# Nanobody replacements at the surface of an archaeal PadR domain

The target is an archaeal PadR N-terminal domain-containing transcription regulator.

Target sequence: MAYERLVEKITRENLWLYVMRLLMDRPMYAYEIRERISEEFGFEPATITVYVVLYAMEREGLLSSFKEESAGKKVARRYYRPTEKGIETFRRGVDLLKETARRLSPPG

Starting nanobody, numbered sequentially along the chain: QVQLVESGGGLVQAGGSLRLSCTASGYTFSELFMAWYRQAPGKERELVAAIFTDGETFYADSVKGRFTISRDNTKNTVSLQMDSLKPEDTAVYYCNAFEIYYYRISTDSFWGQGTQVTVSS

Computed backbone of the complex, before any changes:
């Protein structure tokens, strides 16, 4: 109930944080991002949700994308990478989480 | 209130092609995000392809290079061109439409009735 709602709010409903964290390591394409979220953070977003979040992040200017053709492959993949605004926004988001946890902690 | 009607399914031999079409009514089509899903017997429904309002497309790895999603905003249609079909592509194909709100899909997504695609070996 209350705890499960919190989990949903800080994972699936704020997927952009996890996407940004992964892309700060290197550019990735959407399927790879979805798999890495499962592996690294232990929850499984629906594939369409990852696509929607990537779309929204790019429209806000947190990400940019480019196509890269692999040698011997017919179809290029769309790769995403952070923007300067995206990295700054991510850092502010993490800082907010840290401060919130600190302020909620009991004295001692 | 969006109504979605699929057409173009059928029986085809492996290696063949089909073109699915989905016509939307009752809404401003150009503002809809469109997708094709499929469901084989005994399996979960899976995303096949999506086309967003800006024309950006996404494909499942299993169909990339063989399937092409497109949209025609003047005819309120989304199409799925399916080439080099395999028996594994046999499924009911569903047209899906949705809007987004900030970073999530609106809870009011819309589905067609489905059209059967059968690929014989």

All structures and changes in binding described here are computed from predicted complexes, not measured.

## The CDR3 loop and the charged edge

The first mutant is T53L+Y103K. Binder T53 hydrogen-bonds to target Y55, while binder Y103 lies against target W16, V53, A56 and M57 and hydrogen-bonds to E60. The result is a large predicted loss, with no reliable binding mode. A charged lysine probably suits this mostly nonpolar patch poorly, although leucine also removes the hydroxyl at 53.

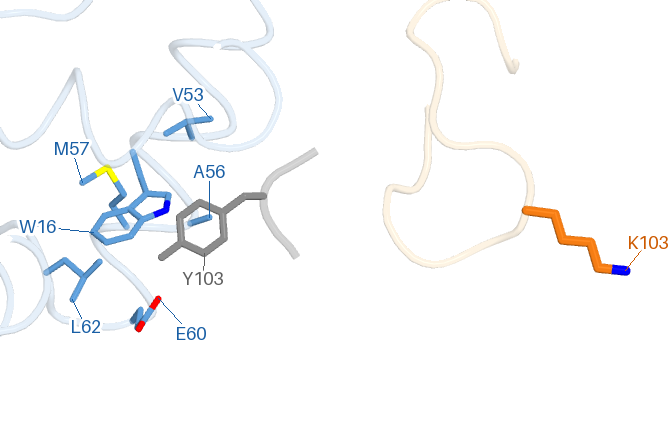
Y103K, overlaid on the parent's pose near target W16, V53, A56, M57 and E60, with the old side chain gray, the new one orange and target residues blue. Each close-up shows one of several predicted models, with close polar atoms joined by dashes; a bond that most other predictions lack is treated as absent in the text.

In E56R+Y102G, binder E56 starts out paired with target R78 but close to the like-charged target E58, and binder Y102 only grazes target A56. The mutant outperforms the starting design in silico and becomes the parent. R56 forms a salt bridge with target E58 and rests against R78 despite their shared charge, while binder D61 loses its bridge to target R77. Either the new charge pairing or the removal of a little-used ring could be responsible.

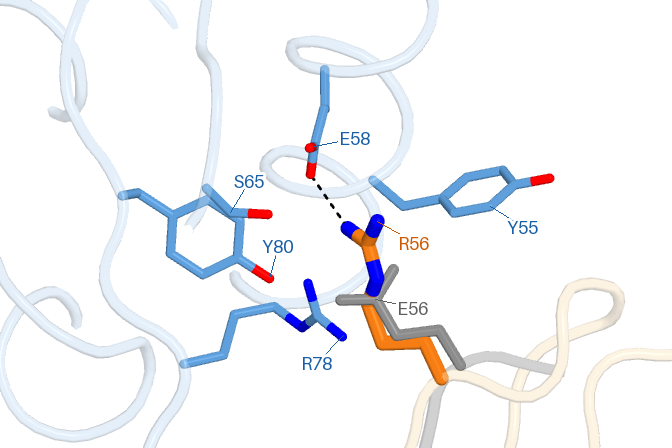
E56R among target Y55, E58, R78 and Y80.

F98V+G102D replaces a ring that covers target I48 and V52 and a glycine that skims target A56 and R59. By the model, this mutant is far less likely to bind. It finds no dependable pose, perhaps because valine is too short to cover the hydrophobic pair, or because aspartate constrains or charges the loop unfavorably.

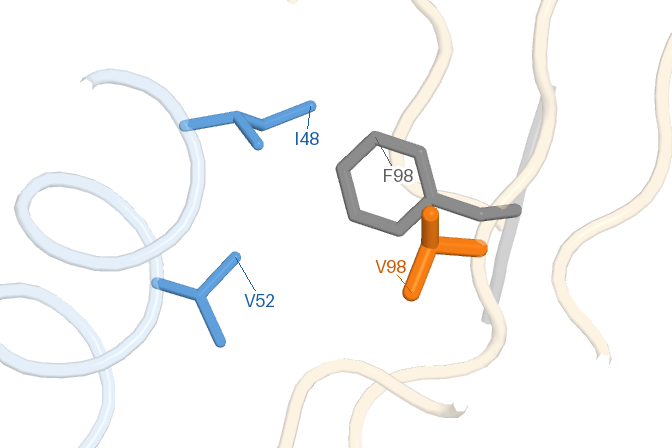
F98V beside target I48 and V52.

D54F+Y103N alters binder D54, at the fringe of target Y55, and Y103, which rests on target V53, A56 and M57 and bonds to E60. It underperforms badly in silico, and its placement is uncertain. Asparagine probably offers too little nonpolar surface, though the bulky F54 may contribute.

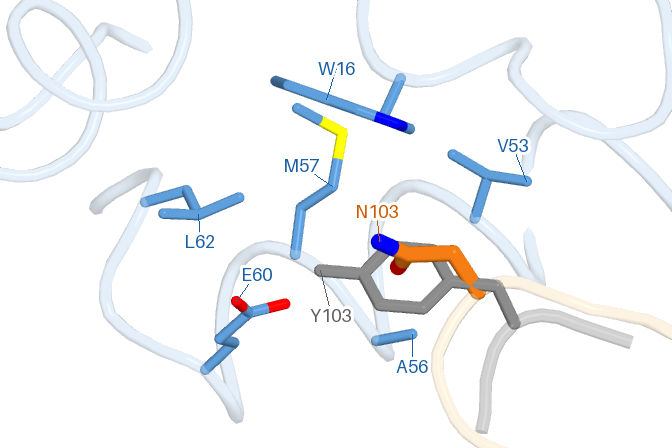
Y103N near target W16, V53, A56, M57 and E60.

## The central helix and its flanks

A50W+F52Y enlarges binder A50, which scarcely reaches target I48, and adds a hydroxyl to binder F52, which sits against target Y51, V52 and Y55. A large predicted loss follows. W50 reaches target I48 and Y51, but Y52 retains only Y55. Binder L47 loses target T47 and I48, and the hydrogen bond from binder T53 disappears. The added bulk seems to displace existing packing.

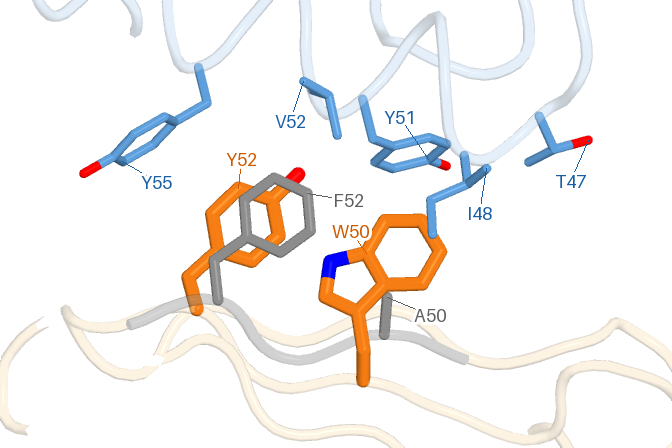
A50W+F52Y facing target I48, Y51, V52 and Y55.

F33I+Y103L removes the binder ring on target Y55 and the one on target V53, A56 and M57. The mutant is less likely to bind, by the model. I33 has no lasting contact, while L103 touches target W16, A56, M57 and E60 without a hydrogen bond. Leucine may preserve enough nonpolar surface to hold a pose yet fit less well than a ring.

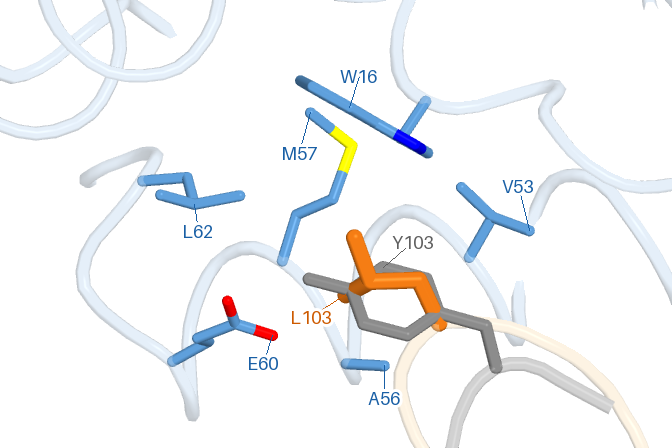
Y103L beside target W16, A56, M57 and E60.

R56K+F58D changes the arginine paired with target E58 and the phenylalanine resting on target A30 and Y51. It underperforms the parent in silico. K56 keeps the salt bridge, and D58 still touches target Y51 and gains a hydrogen bond to target Y80. Binder F52, however, loses target V52. The new polar contact may be a poor exchange for hydrophobic cover.

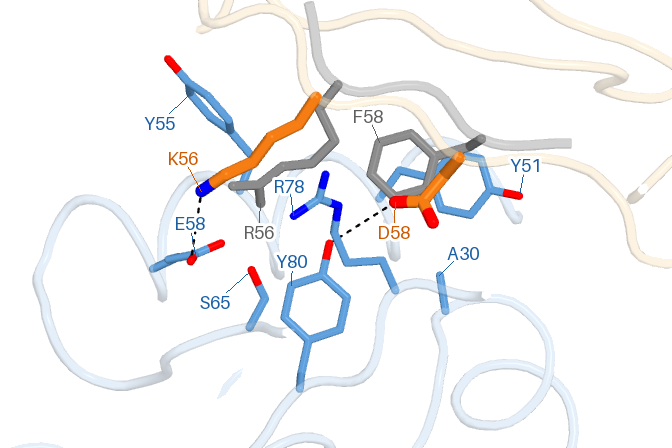
R56K+F58D near target A30, Y51, E58, R78 and Y80.

F58L+Y59R replaces that same phenylalanine along with binder Y59, which only brushes target Y51 and V75. Predicted binding is essentially unchanged, and the parent is kept. L58 lies against target I48 and Y51, and R59 finds no steady partner. Position 58 appears to accept a nonpolar side chain without a ring.

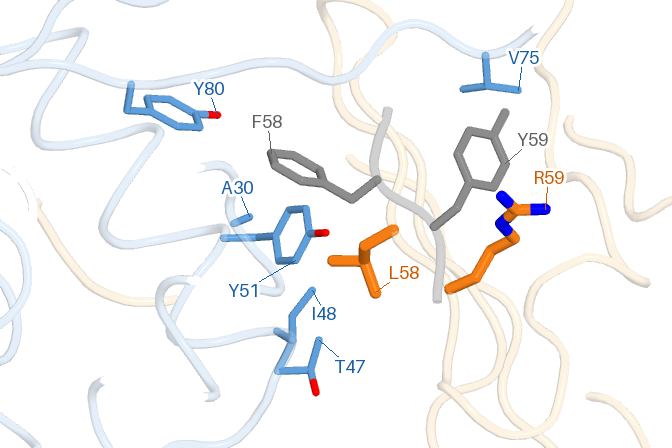
F58L+Y59R near target A30, I48, Y51 and V75.

F33L+Y103F changes the binder's ring on target Y55 and removes the hydroxyl that bonds to target E60. This mutant performs on a par with the parent in silico and is not adopted. L33 shifts to target I48, and F103 spreads across target W16, V53, A56, M57 and E60. The ring at 103 therefore seems to matter more than its hydrogen bond.

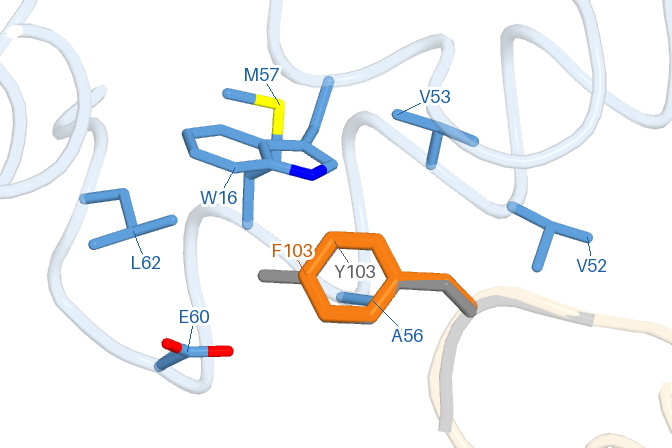
Y103F among target W16, V53, A56, M57 and E60.

T53Y+G102D replaces the threonine bonded to target Y55 and the glycine just reaching target A56 and R59. The predicted loss is large. Y53 both bonds to and leans on target Y55, but D102 has no stable contact and binder F52 loses target V52. G102D also appears in the earlier large loss with F98V, making it suspect, although it is never tested alone.

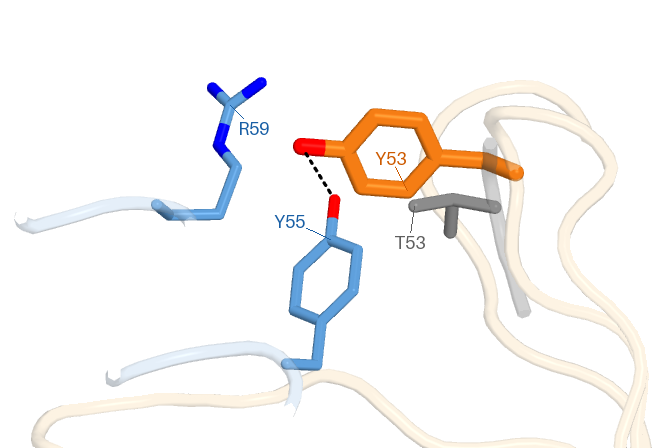
T53Y beside target Y55 and R59.

F52L+Y103F swaps out the ring on target Y51, V52 and Y55 and again removes the hydroxyl bonded to target E60. The model finds it much less likely to bind. L52 hardly reaches target Y51 and Y55, whereas F103 stays on target W16, A56 and M57. Since Y103F is tolerated alongside F33L, the lost ring at 52 is the likelier cause.

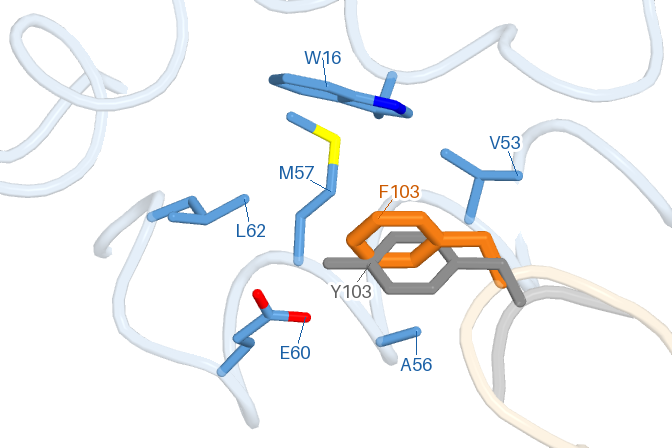
Y103F near target W16, A56 and M57.

## CDR2 and the hydrophobic loop contacts

D54T+Y103E changes the aspartate at the edge of target Y55 and the tyrosine on target V53, A56, M57 and E60. It underperforms severely in silico and has no well-defined pose. Glutamate would put a negative charge on a nonpolar patch beside target E60. This agrees with the lysine and asparagine mutants, though D54T could share the blame.

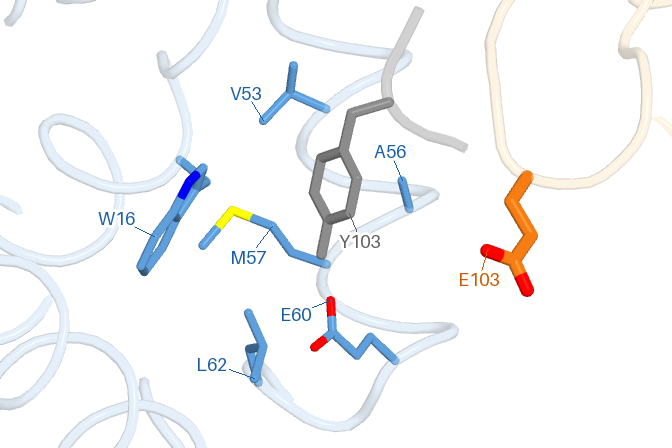
Y103E, overlaid on the parent's pose near target W16, V53, A56, M57 and E60.

R56Q+F98Y neutralizes the partner of target E58 and adds a hydroxyl to the ring on target I48 and V52. The outcome is a predicted loss. Q56 touches target Y55 but makes no salt bridge, Y98 keeps only I48, and binder F33 and I100 both lose target Y55. Weaker charge pairing and disturbed packing are both plausible causes.

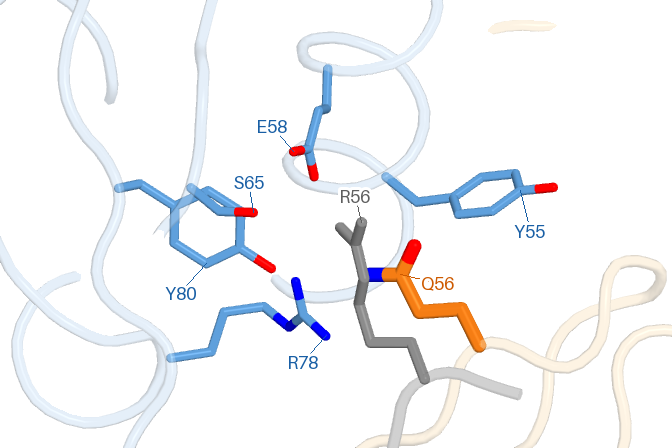
R56Q near target Y55, E58 and R78.

R56D+F98Y alters the same contacts with target E58, I48 and V52, this time reversing the charge. It too is less likely to bind, by the model. D56 pairs with target R78 but sits near the like-charged E58, much as the original glutamate does, and Y98 again loses target V52. Because both mutants carry F98Y, neither isolates the effect of position 56.

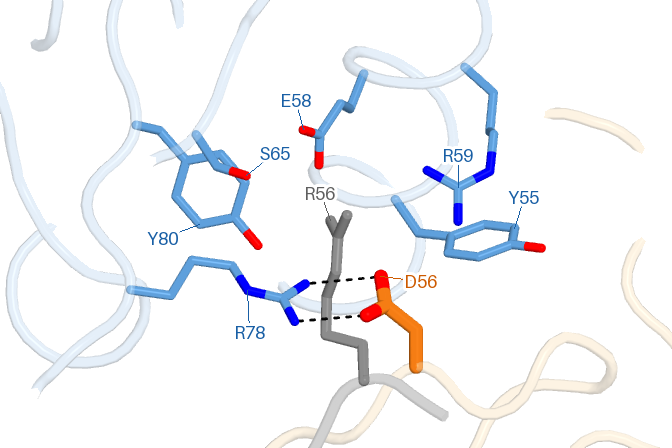
R56D near target Y55, E58 and R78.

F52Y+T53Q modifies the ring on target Y51, V52 and Y55 and the threonine bonded to Y55. The mutant underperforms by a wide margin in silico. Y52 gains a hydrogen bond to the backbone of target Y51 but loses target V52, and Q53 makes no consistent contact. As with A50W+F52Y, a hydroxyl may pull the ring off its hydrophobic seat.

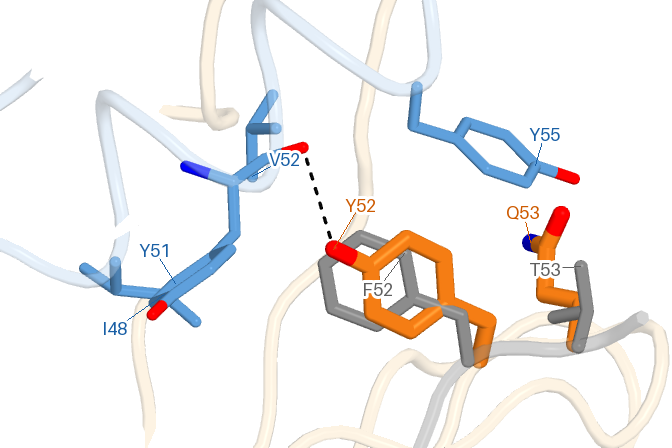
F52Y+T53Q facing target Y51, V52 and Y55.

F33V+I100L replaces binder F33, on target Y55, and binder I100, on target V52 and Y55. This gives a predicted gain, and the mutant becomes the parent. V33 has no steady contact, while L100 keeps both partners. Binder D54 now hydrogen-bonds to target Y55, R56 rests against it, and binder Y59 makes a backbone hydrogen bond to target Y51. CDR2 may settle better around Y55, but the contacts do not show which replacement is responsible.

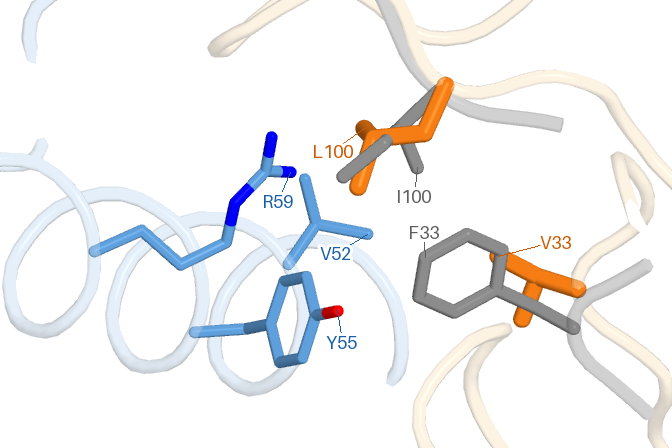
F33V+I100L near target V52, Y55 and R59.

## What the target asks of a binder

The best design carries F33V+E56R+I100L+Y102G. By the model, it is far more likely to bind than the starting nanobody, and its interface is confidently predicted.

Final sequence: QVQLVESGGGLVQAGGSLRLSCTASGYTFSELVMAWYRQAPGKERELVAAIFTDGRTFYADSVKGRFTISRDNTKNTVSLQMDSLKPEDTAVYYCNAFELYGYRISTDSFWGQGTQVTVSS

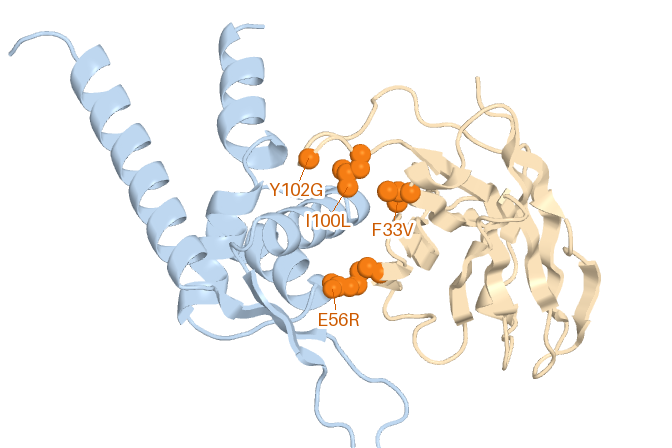
The final complex, with the target pale blue, the binder pale orange and side chains that differ from the start as orange spheres.

The predictions favor hydrophobic cover over target I48, Y51, V52 and Y55, supplied by binder L47, F52, F58, F98, L100 and I105. Phenylalanine is preferred at 52 and 98, where mutants with smaller or hydroxylated side chains all lose ground. Position 58 accepts leucine, and position 33 needs no ring.

At binder position 103, the predictions favor tyrosine or phenylalanine against target V53, A56 and M57. At the polar edge, they favor R56 paired with target E58, with D54 bonded to target Y55.

They disfavor charged or small polar residues at 103, aspartate at 58 or 102, and added bulk at 50 or 53. These preferences are inferred from paired replacements, but together they suggest that a new hydrogen bond seldom repays lost hydrophobic packing on this target.